Fitting a minibinder to the bacterial protein HY329_02040

The binder covered a patch of the bacterial UPF0235 protein HY329_02040 made up of several strands, a short proline-aspartate loop and one side of a helix. Acidic side chains dotted this surface, with nonpolar spots between them.

Target sequence: MTAHLDVRVQPGAKRESVTAQPDGSLRVSVRAPALEGRANRAVEELLAKTLGIPRSRVRIIRGESARQKVVEVETLDAEECLRRIGS

The starting design, a helical minibinder of 92 residues: MSKKLRRLIKREARITRKAVLKKQRASGGKLLEDPYRMEVAVAYFRPLFRRQFKKAGVSVDKVDAISKEEMQRLFLEYLETGDVDIIFKALQ

The predicted pose of the binder on its target:
Amino acid sequence: MTAHLDVRVQPGAKRESVTAQPDGSLRVSVRAPALEGRANRAVEELLAKTLGIPRSRVRIIRGESARQKVVEVETLDAEECLRRIGS
Amino acid sequence: MSKKLRRLIKREARITRKAVLKKQRASGGKLLEDPYRMEVAVAYFRPLFRRQFKKAGVSVDKVDAISKEEMQRLFLEYLETGDVDIIFKALQ
């Protein structure tokens, strides 16, 4: 199973968070700055932690240099990802 | 379906529809053409309905009986028409 998550990233945030939006997309806030892939690595780490899965199963596959990203998640479908984030 | 549950579903489905249509307009009509963004938007429907059924103290069995393919058809039809009775029929 593989899920694709529609993510909007807020880098340099005071607090880290993952919040589902009414359209099913995720707002992801990370402390790391938008610099040299640091925010991207922090996004993948935070999503893996929030979903309760290994970091290696979470990968940004589109929008590496943009705030709007697609994140691929292994072993879960999108409904299960959204269920875990909304719990 | 109880009056309470219908009201909960109607409210949340309308919020979701408004949010999706706003994003569709902001993307120049391209949101639904993107299979990754479509996947997530459709996937939000089942958790949304389950949450409302649980709030109302109703078993989620009818929500979970809807296949992924049927959920996608329901989503797209509701998005196009705004007719919440389509959702009620699918969930009864």
């Amino acid at each position: 199973m593989t899920a694709h998550l529609d993510v909007r990233v807020q880098p340099g945030a005071k607090r880290e968070s993952v919040t589902a939006q009414p359209d099913g997309s995720l707002r992801v806030s990370v402390r790391a700055p938008a610099l040299e892939g640091r925010a991207n690595r922090a996004v993948e780490e935070l999503l893996a932690k929030t979903l309760g899965i290994p970091r290696s199963r979470v990968r940004i596959i589109r929008g590496e240099s943009a705030r709007q990203k697609v994140v691929e998640v292994e072993t879960l479908d999108a409904e299960e990802c959204l269920r875990r984030i909304g719990s | 379906m109880s009056k309470k549950l219908r009201r909960l579903i109607k409210r949340e489905a309308r919020i979701t529809r408004k949010a999706v249509l706003k994003k569709q307009r902001a993307s120049g009509g391209k949101l639904l053409e993107d299979p990754y963004r479509m996947e997530v938007a459709v996937a939000y429907f089942r958790p949304l309905f389950r949450r409302q059924f649980k709030k109302a103290g109703v078993s989620v069995d009818k929500v979970d009986a809807i296949s992924k393919e049927e959920m996608q058809r329901l989503f797209l039809e509701y998005l196009e028409t705004g007719d919440v009775d389509i959702i009620f029929k699918a969930l009864q």

A script chose the swaps, and each mutant was compared with the incumbent, the best design so far. Swaps were carried forward only when a mutant ranked higher. Every verdict on binding, like every structure, came from prediction rather than measurement.

Mutant 1. Asp34→Ser + Val40→Ile changed a loop residue salt-bridged to target Arg62 and a helix 2 residue resting against target Asp6 and Gly24. The predicted effect was strongly negative. No reliable bound arrangement emerged, and the lost charge could not be separated from the added bulk.

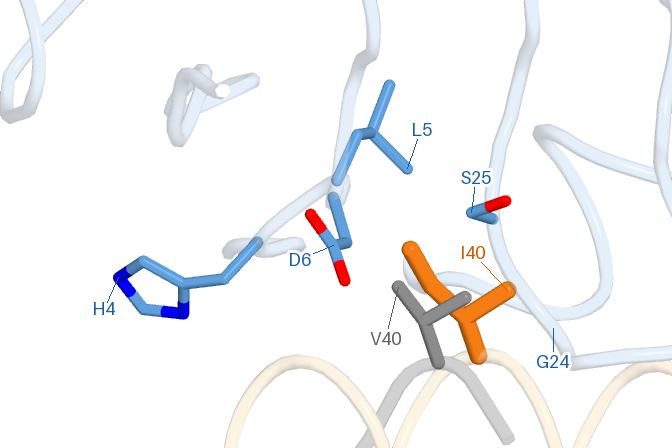
Val40→Ile beside target Asp6 and Gly24, with the old side chain gray, the new one orange and target residues blue. Only one of the repeated predictions is pictured each time, with dashes for its possible hydrogen bonds; a bond that most other predictions lack is treated as absent in the text.

Mutant 2. Ala41→Asn enlarged a helix 2 residue that only grazed target Asp23. The design ranked lower. Asparagine made a hydrogen bond to that aspartate's backbone, but perhaps the bond did not repay the cost of confining a larger, polar group.

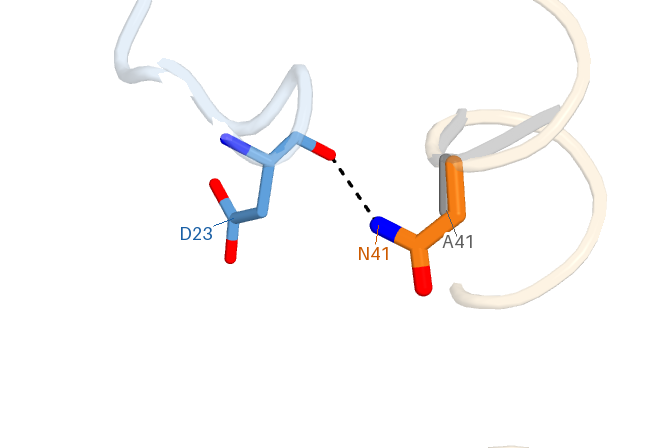
Ala41→Asn next to target Asp23.

Mutant 3. Thr16→Ser + Arg46→Lys altered two helices. In helix 1, threonine had touched target Pro22 and hydrogen-bonded to its backbone; in helix 2, arginine had lain against target Glu79 in a salt bridge. The predicted effect was negative. Both polar links survived, but both residues lost their packing, and either loss might have been responsible.

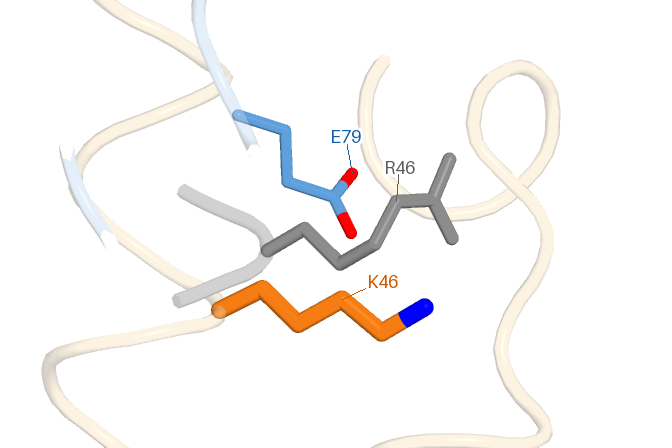
Arg46→Lys near target Glu79.

Mutant 4. Tyr44→Phe removed the hydroxyl from a helix 2 ring nestled against target Pro22, Gly24 and Leu82. This ranked below the incumbent. The ring kept its partners, while binder Glu39 lost its hydrogen bond to the backbone of target His4. The hydroxyl may have helped seat the helix.

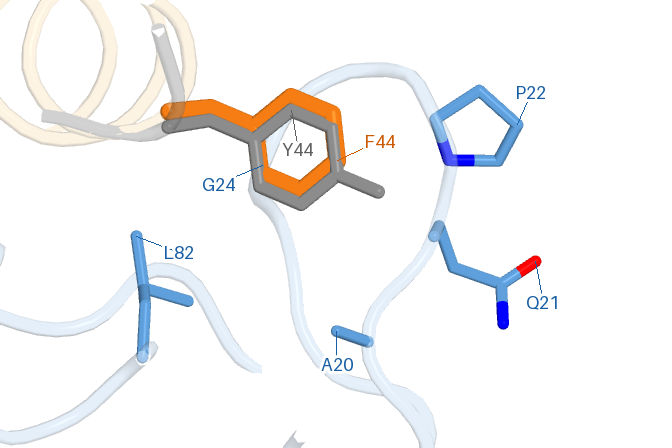
Tyr44→Phe among target Pro22, Gly24 and Leu82.

Mutant 5. Arg46→Lys, now alone, replaced the partner of target Glu79. It ranked far lower, with no dependable model of the complex. Positive charge was apparently not enough without arginine's reach and flat guanidinium group. The contacts did not explain why the same swap fared less badly in mutant 3.

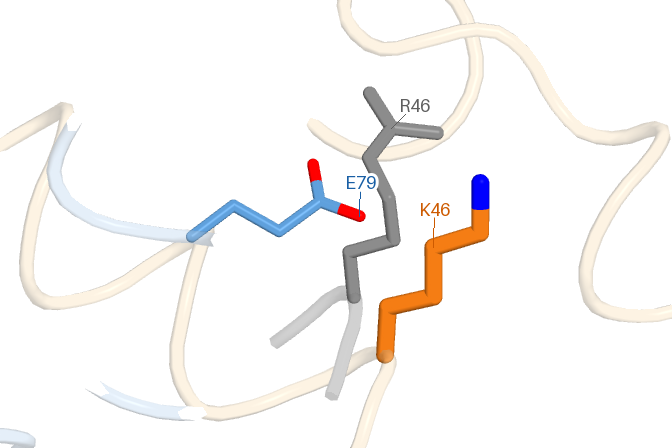
Arg46→Lys shown with target Glu79.

Mutant 6. Lys23→Asp reversed the charge of a helix 1 residue that formed salt bridges with target Asp6 and Asp23. The predicted effect was neutral, even though the new aspartate sat against the like-charged target Asp23. Surrounding water may have softened both the old attraction and the new repulsion.

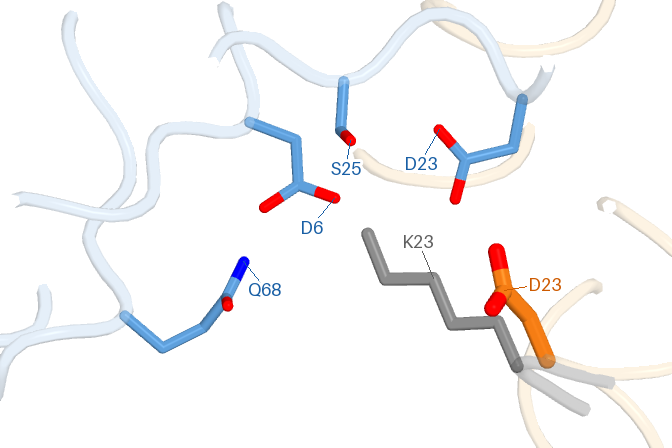
Binder Lys23→Asp near target Asp6 and Asp23.

Mutant 7. Ala43→Tyr put a ring where a helix 2 methyl group had met target Ala78 and Glu79. The mutant ranked lower. Tyrosine touched the same pair, but neighboring binder Tyr44 lost target Leu82, suggesting that the bulk propped the two helices apart.

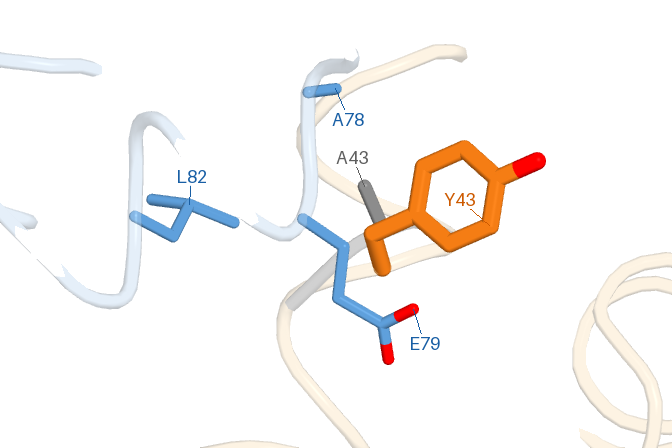
Ala43→Tyr facing target Ala78, Glu79 and Leu82.

Mutant 8. Ala19→Gln + Arg46→Asn lengthened a helix 1 residue lying against target Pro22 and Asp23, and shortened the partner of target Glu79. A large negative effect was predicted, and the binder could not be placed reliably. Crowding at the loop and removal of the salt bridge were both plausible causes.

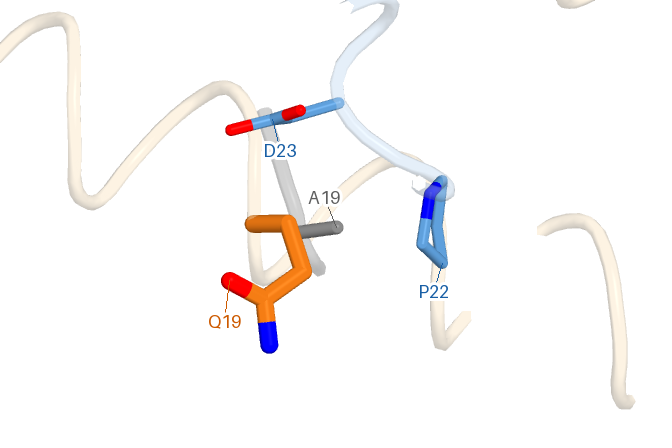
Ala19→Gln beside target Pro22 and Asp23.

Mutant 9. Arg37→Thr replaced a helix 2 arginine that touched target Asp6 in a salt bridge and also lay close to target Arg62. The ranking hardly moved. Threonine only brushed the aspartate, so the lost attraction may have been offset by relief from the repulsion between arginines.

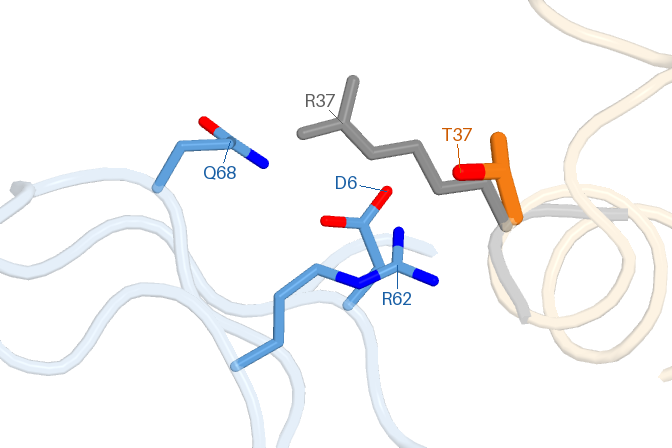
Arg37→Thr near target Asp6 and Arg62.

Mutant 10. Glu39→Leu exchanged a helix 2 residue that touched target Ala78 and hydrogen-bonded to both the backbone and side chain of target His4. The predicted effect was sharply negative. No convincing complex formed, probably because leucine's side chain could make neither bond.

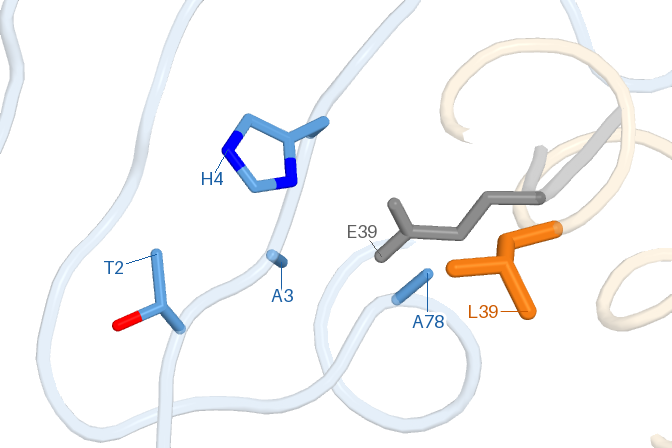
Glu39→Leu, overlaid on the earlier design's pose, near target His4 and Ala78.

Mutant 11. Val20→Asn made a helix 1 contact with target Asp23 polar. It ranked higher and became the incumbent. Asparagine still leaned on that aspartate, while binder Arg37 no longer packed against target Asp6. An amide might suit an acidic neighbor, though no new bond appeared to explain the gain.

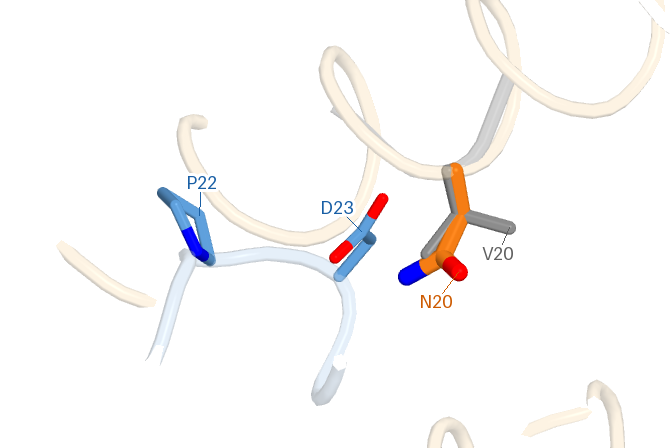
Val20→Asn alongside target Pro22 and Asp23.

Mutant 12. Tyr36→Gln + Glu39→Ile replaced a helix 2 ring spanning target His4, Ile61, Arg62 and Val70, along with the glutamate bonded to target His4. The pair ranked far lower. Glutamine kept only the histidine, isoleucine found no lasting partner, and binder Asp34 lost its salt bridge. New contacts with target Glu79 and Arg83 apparently could not make up for the losses around the strands.

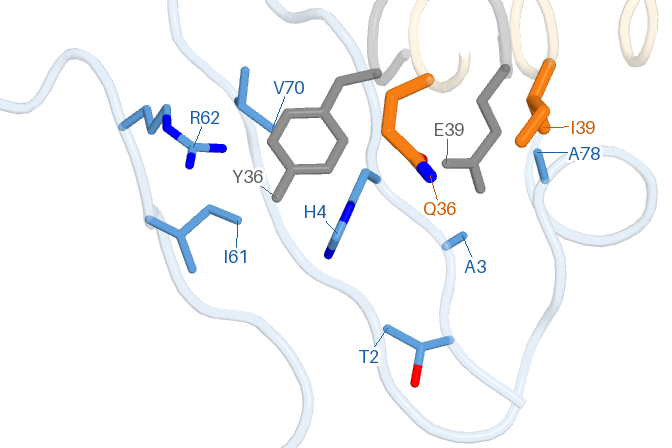
Tyr36→Gln + Glu39→Ile with target His4, Ile61, Arg62, Val70 and Ala78.

Mutant 13. Glu39→Tyr placed a ring where glutamate had engaged target His4 and Ala78. The predicted effect was heavily negative. Tyrosine touched both, but traded two hydrogen bonds to the histidine for one to the alanine's backbone, and binder Tyr36 lost target Ile61. As with leucine and isoleucine, the missing histidine bonds were a likely cause.

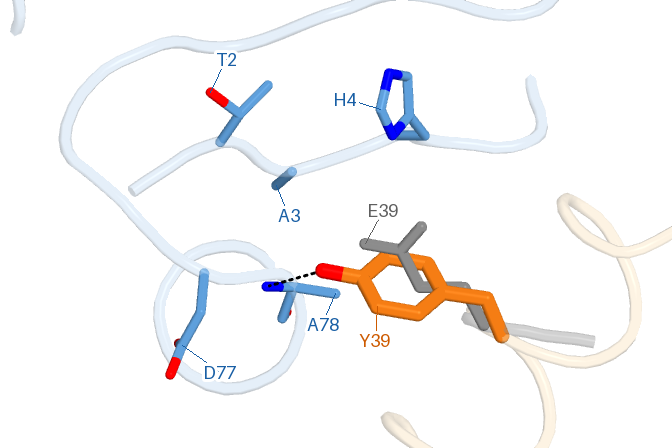
Glu39→Tyr beside target His4 and Ala78.

Mutant 14. Thr16→Phe enlarged a residue that, in this incumbent, only skimmed target Pro22. The result ranked much lower. The ring settled against target Asp23, and may have been too large for helix 1 to sit well on the loop.

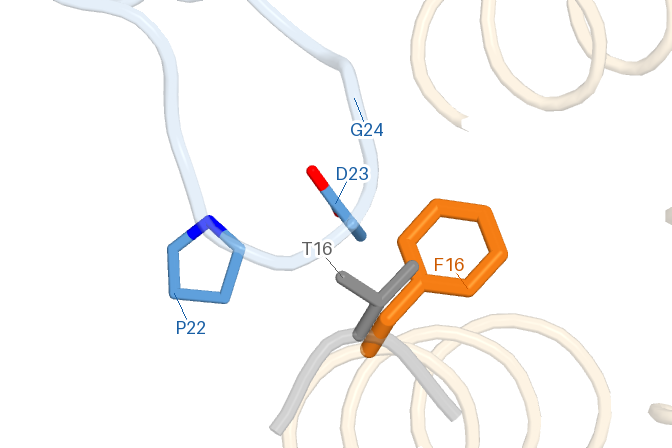
Thr16→Phe near target Pro22, Asp23 and Gly24.

Mutant 15. Asp85→Glu lengthened a helix 5 residue that had no persistent contact with the target. The predicted effect was positive, and the swap joined Asn20 in the incumbent. Glutamate found no steady partner either, so the contacts left this gain unexplained.

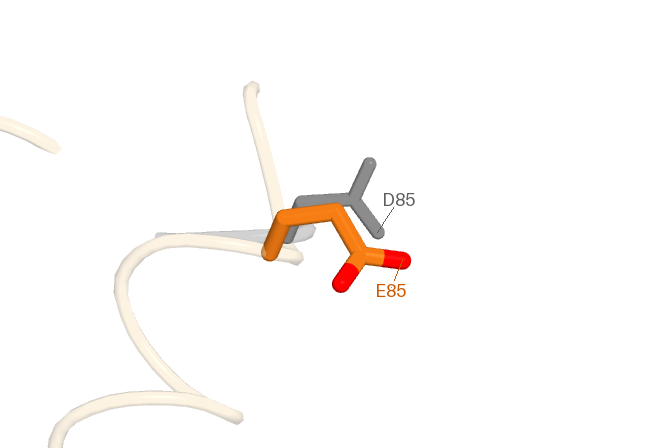
Asp85→Glu, with no target residue close enough to draw.

Mutant 16. Ala41→Asn was tried on the new incumbent, where alanine again made glancing contact with target Asp23. This time it ranked far lower and gave no trustworthy complex. Both attempts were consistent with there being little room here for an amide.

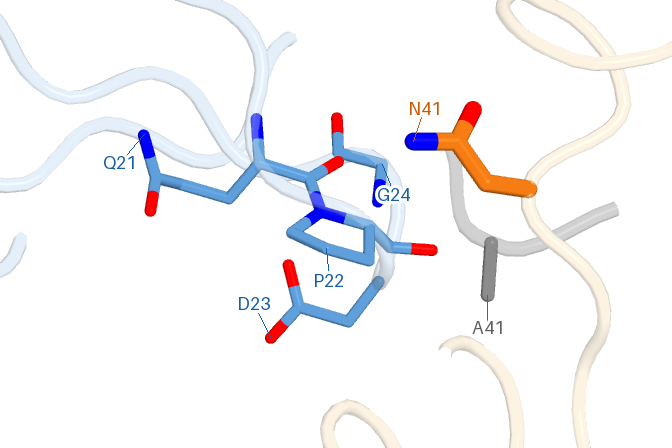
Ala41→Asn, overlaid on the earlier design's pose, beside target Pro22, Asp23 and Gly24.

Mutant 17. Asn20→Val + Pro47→Val restored the original residue beside target Asp23 and replaced a helix 2 proline touching target Leu82 and Arg83. The mutant ranked higher and took over as incumbent. Binder Val20 kept the aspartate contact, Val47 kept only the leucine, and Val40 reached target Ala78. Two salt bridges disappeared, from binder Lys23 to target Asp6 and from binder Asp34 to target Arg62. Removing proline may have let the helix settle differently, but that swap was never tested alone.

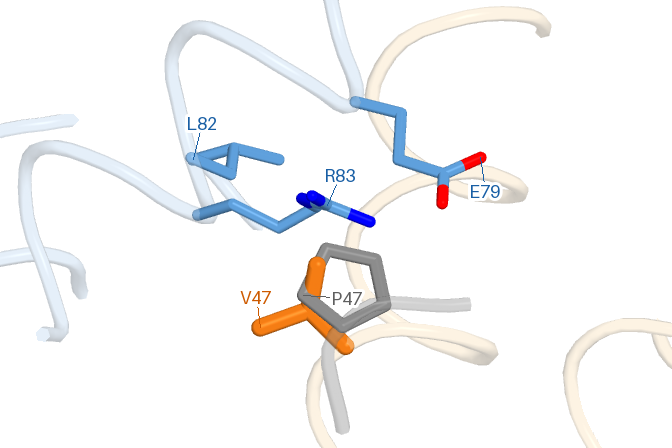
Pro47→Val facing target Glu79, Leu82 and Arg83.

Mutant 18. Val20→Leu + Val40→Ile enlarged two valines, the first against target Asp23 and the second against target Gly24 and Ala78. The predicted effect was negative. Leucine kept its partner, while isoleucine shifted to target Leu82. Although some contacts returned elsewhere, including the salt bridge to target Arg62, extra bulk at either site may have disturbed the fit.

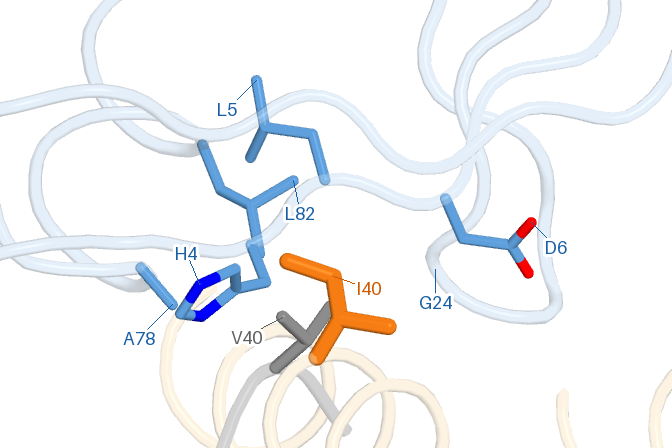
Val40→Ile among target Gly24, Ala78 and Leu82.

The best design overall was mutant 17, which ranked far higher than the start and had a confidently predicted interface. With position 20 back to valine, it differed from the start only by Pro47→Val + Asp85→Glu.

Final sequence: MSKKLRRLIKREARITRKAVLKKQRASGGKLLEDPYRMEVAVAYFRVLFRRQFKKAGVSVDKVDAISKEEMQRLFLEYLETGDVEIIFKALQ

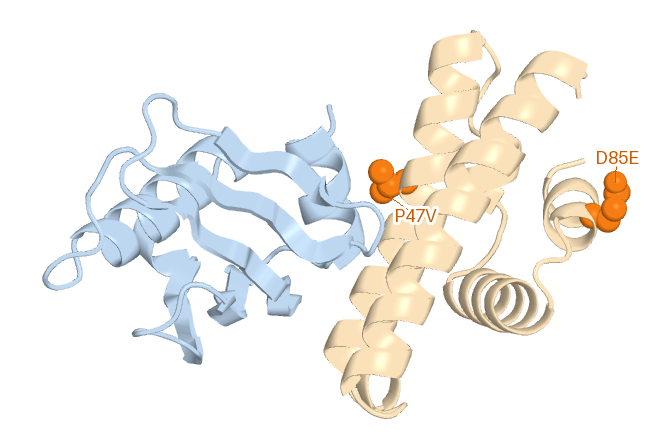
The final complex, with the target pale blue, the binder pale orange and the side chains that differ from the start as orange spheres.

The predictions favored a binder with helix 1 along the target's Pro22-Asp23 loop and helix 2 reaching from its strands to its helix. On helix 2, they preferred glutamate at 39, tyrosine at 44 between target Pro22 and Leu82, and arginine at 46 against target Glu79. Even the conservative swaps at 44 and 46 ranked lower. So did every replacement of Glu39, although its bonds to target His4 were absent from the final model, leaving the reason uncertain. Binder Tyr36 and Val47 also belonged to the favored interface, but were changed only in double mutants, while Glu85 helped for no visible reason.

Around those positions, the predictions favored small side chains: threonine at 16, alanine at 41 and 43 and, on the weaker evidence of paired swaps, alanine at 19 and valine at 40. The salt bridges from binder Lys23 and Arg37 appeared dispensable when each residue was changed alone. The things to avoid were bulk at the close contacts and replacement of Glu39 or Arg46, and an added hydrogen bond was no guarantee of better predicted binding.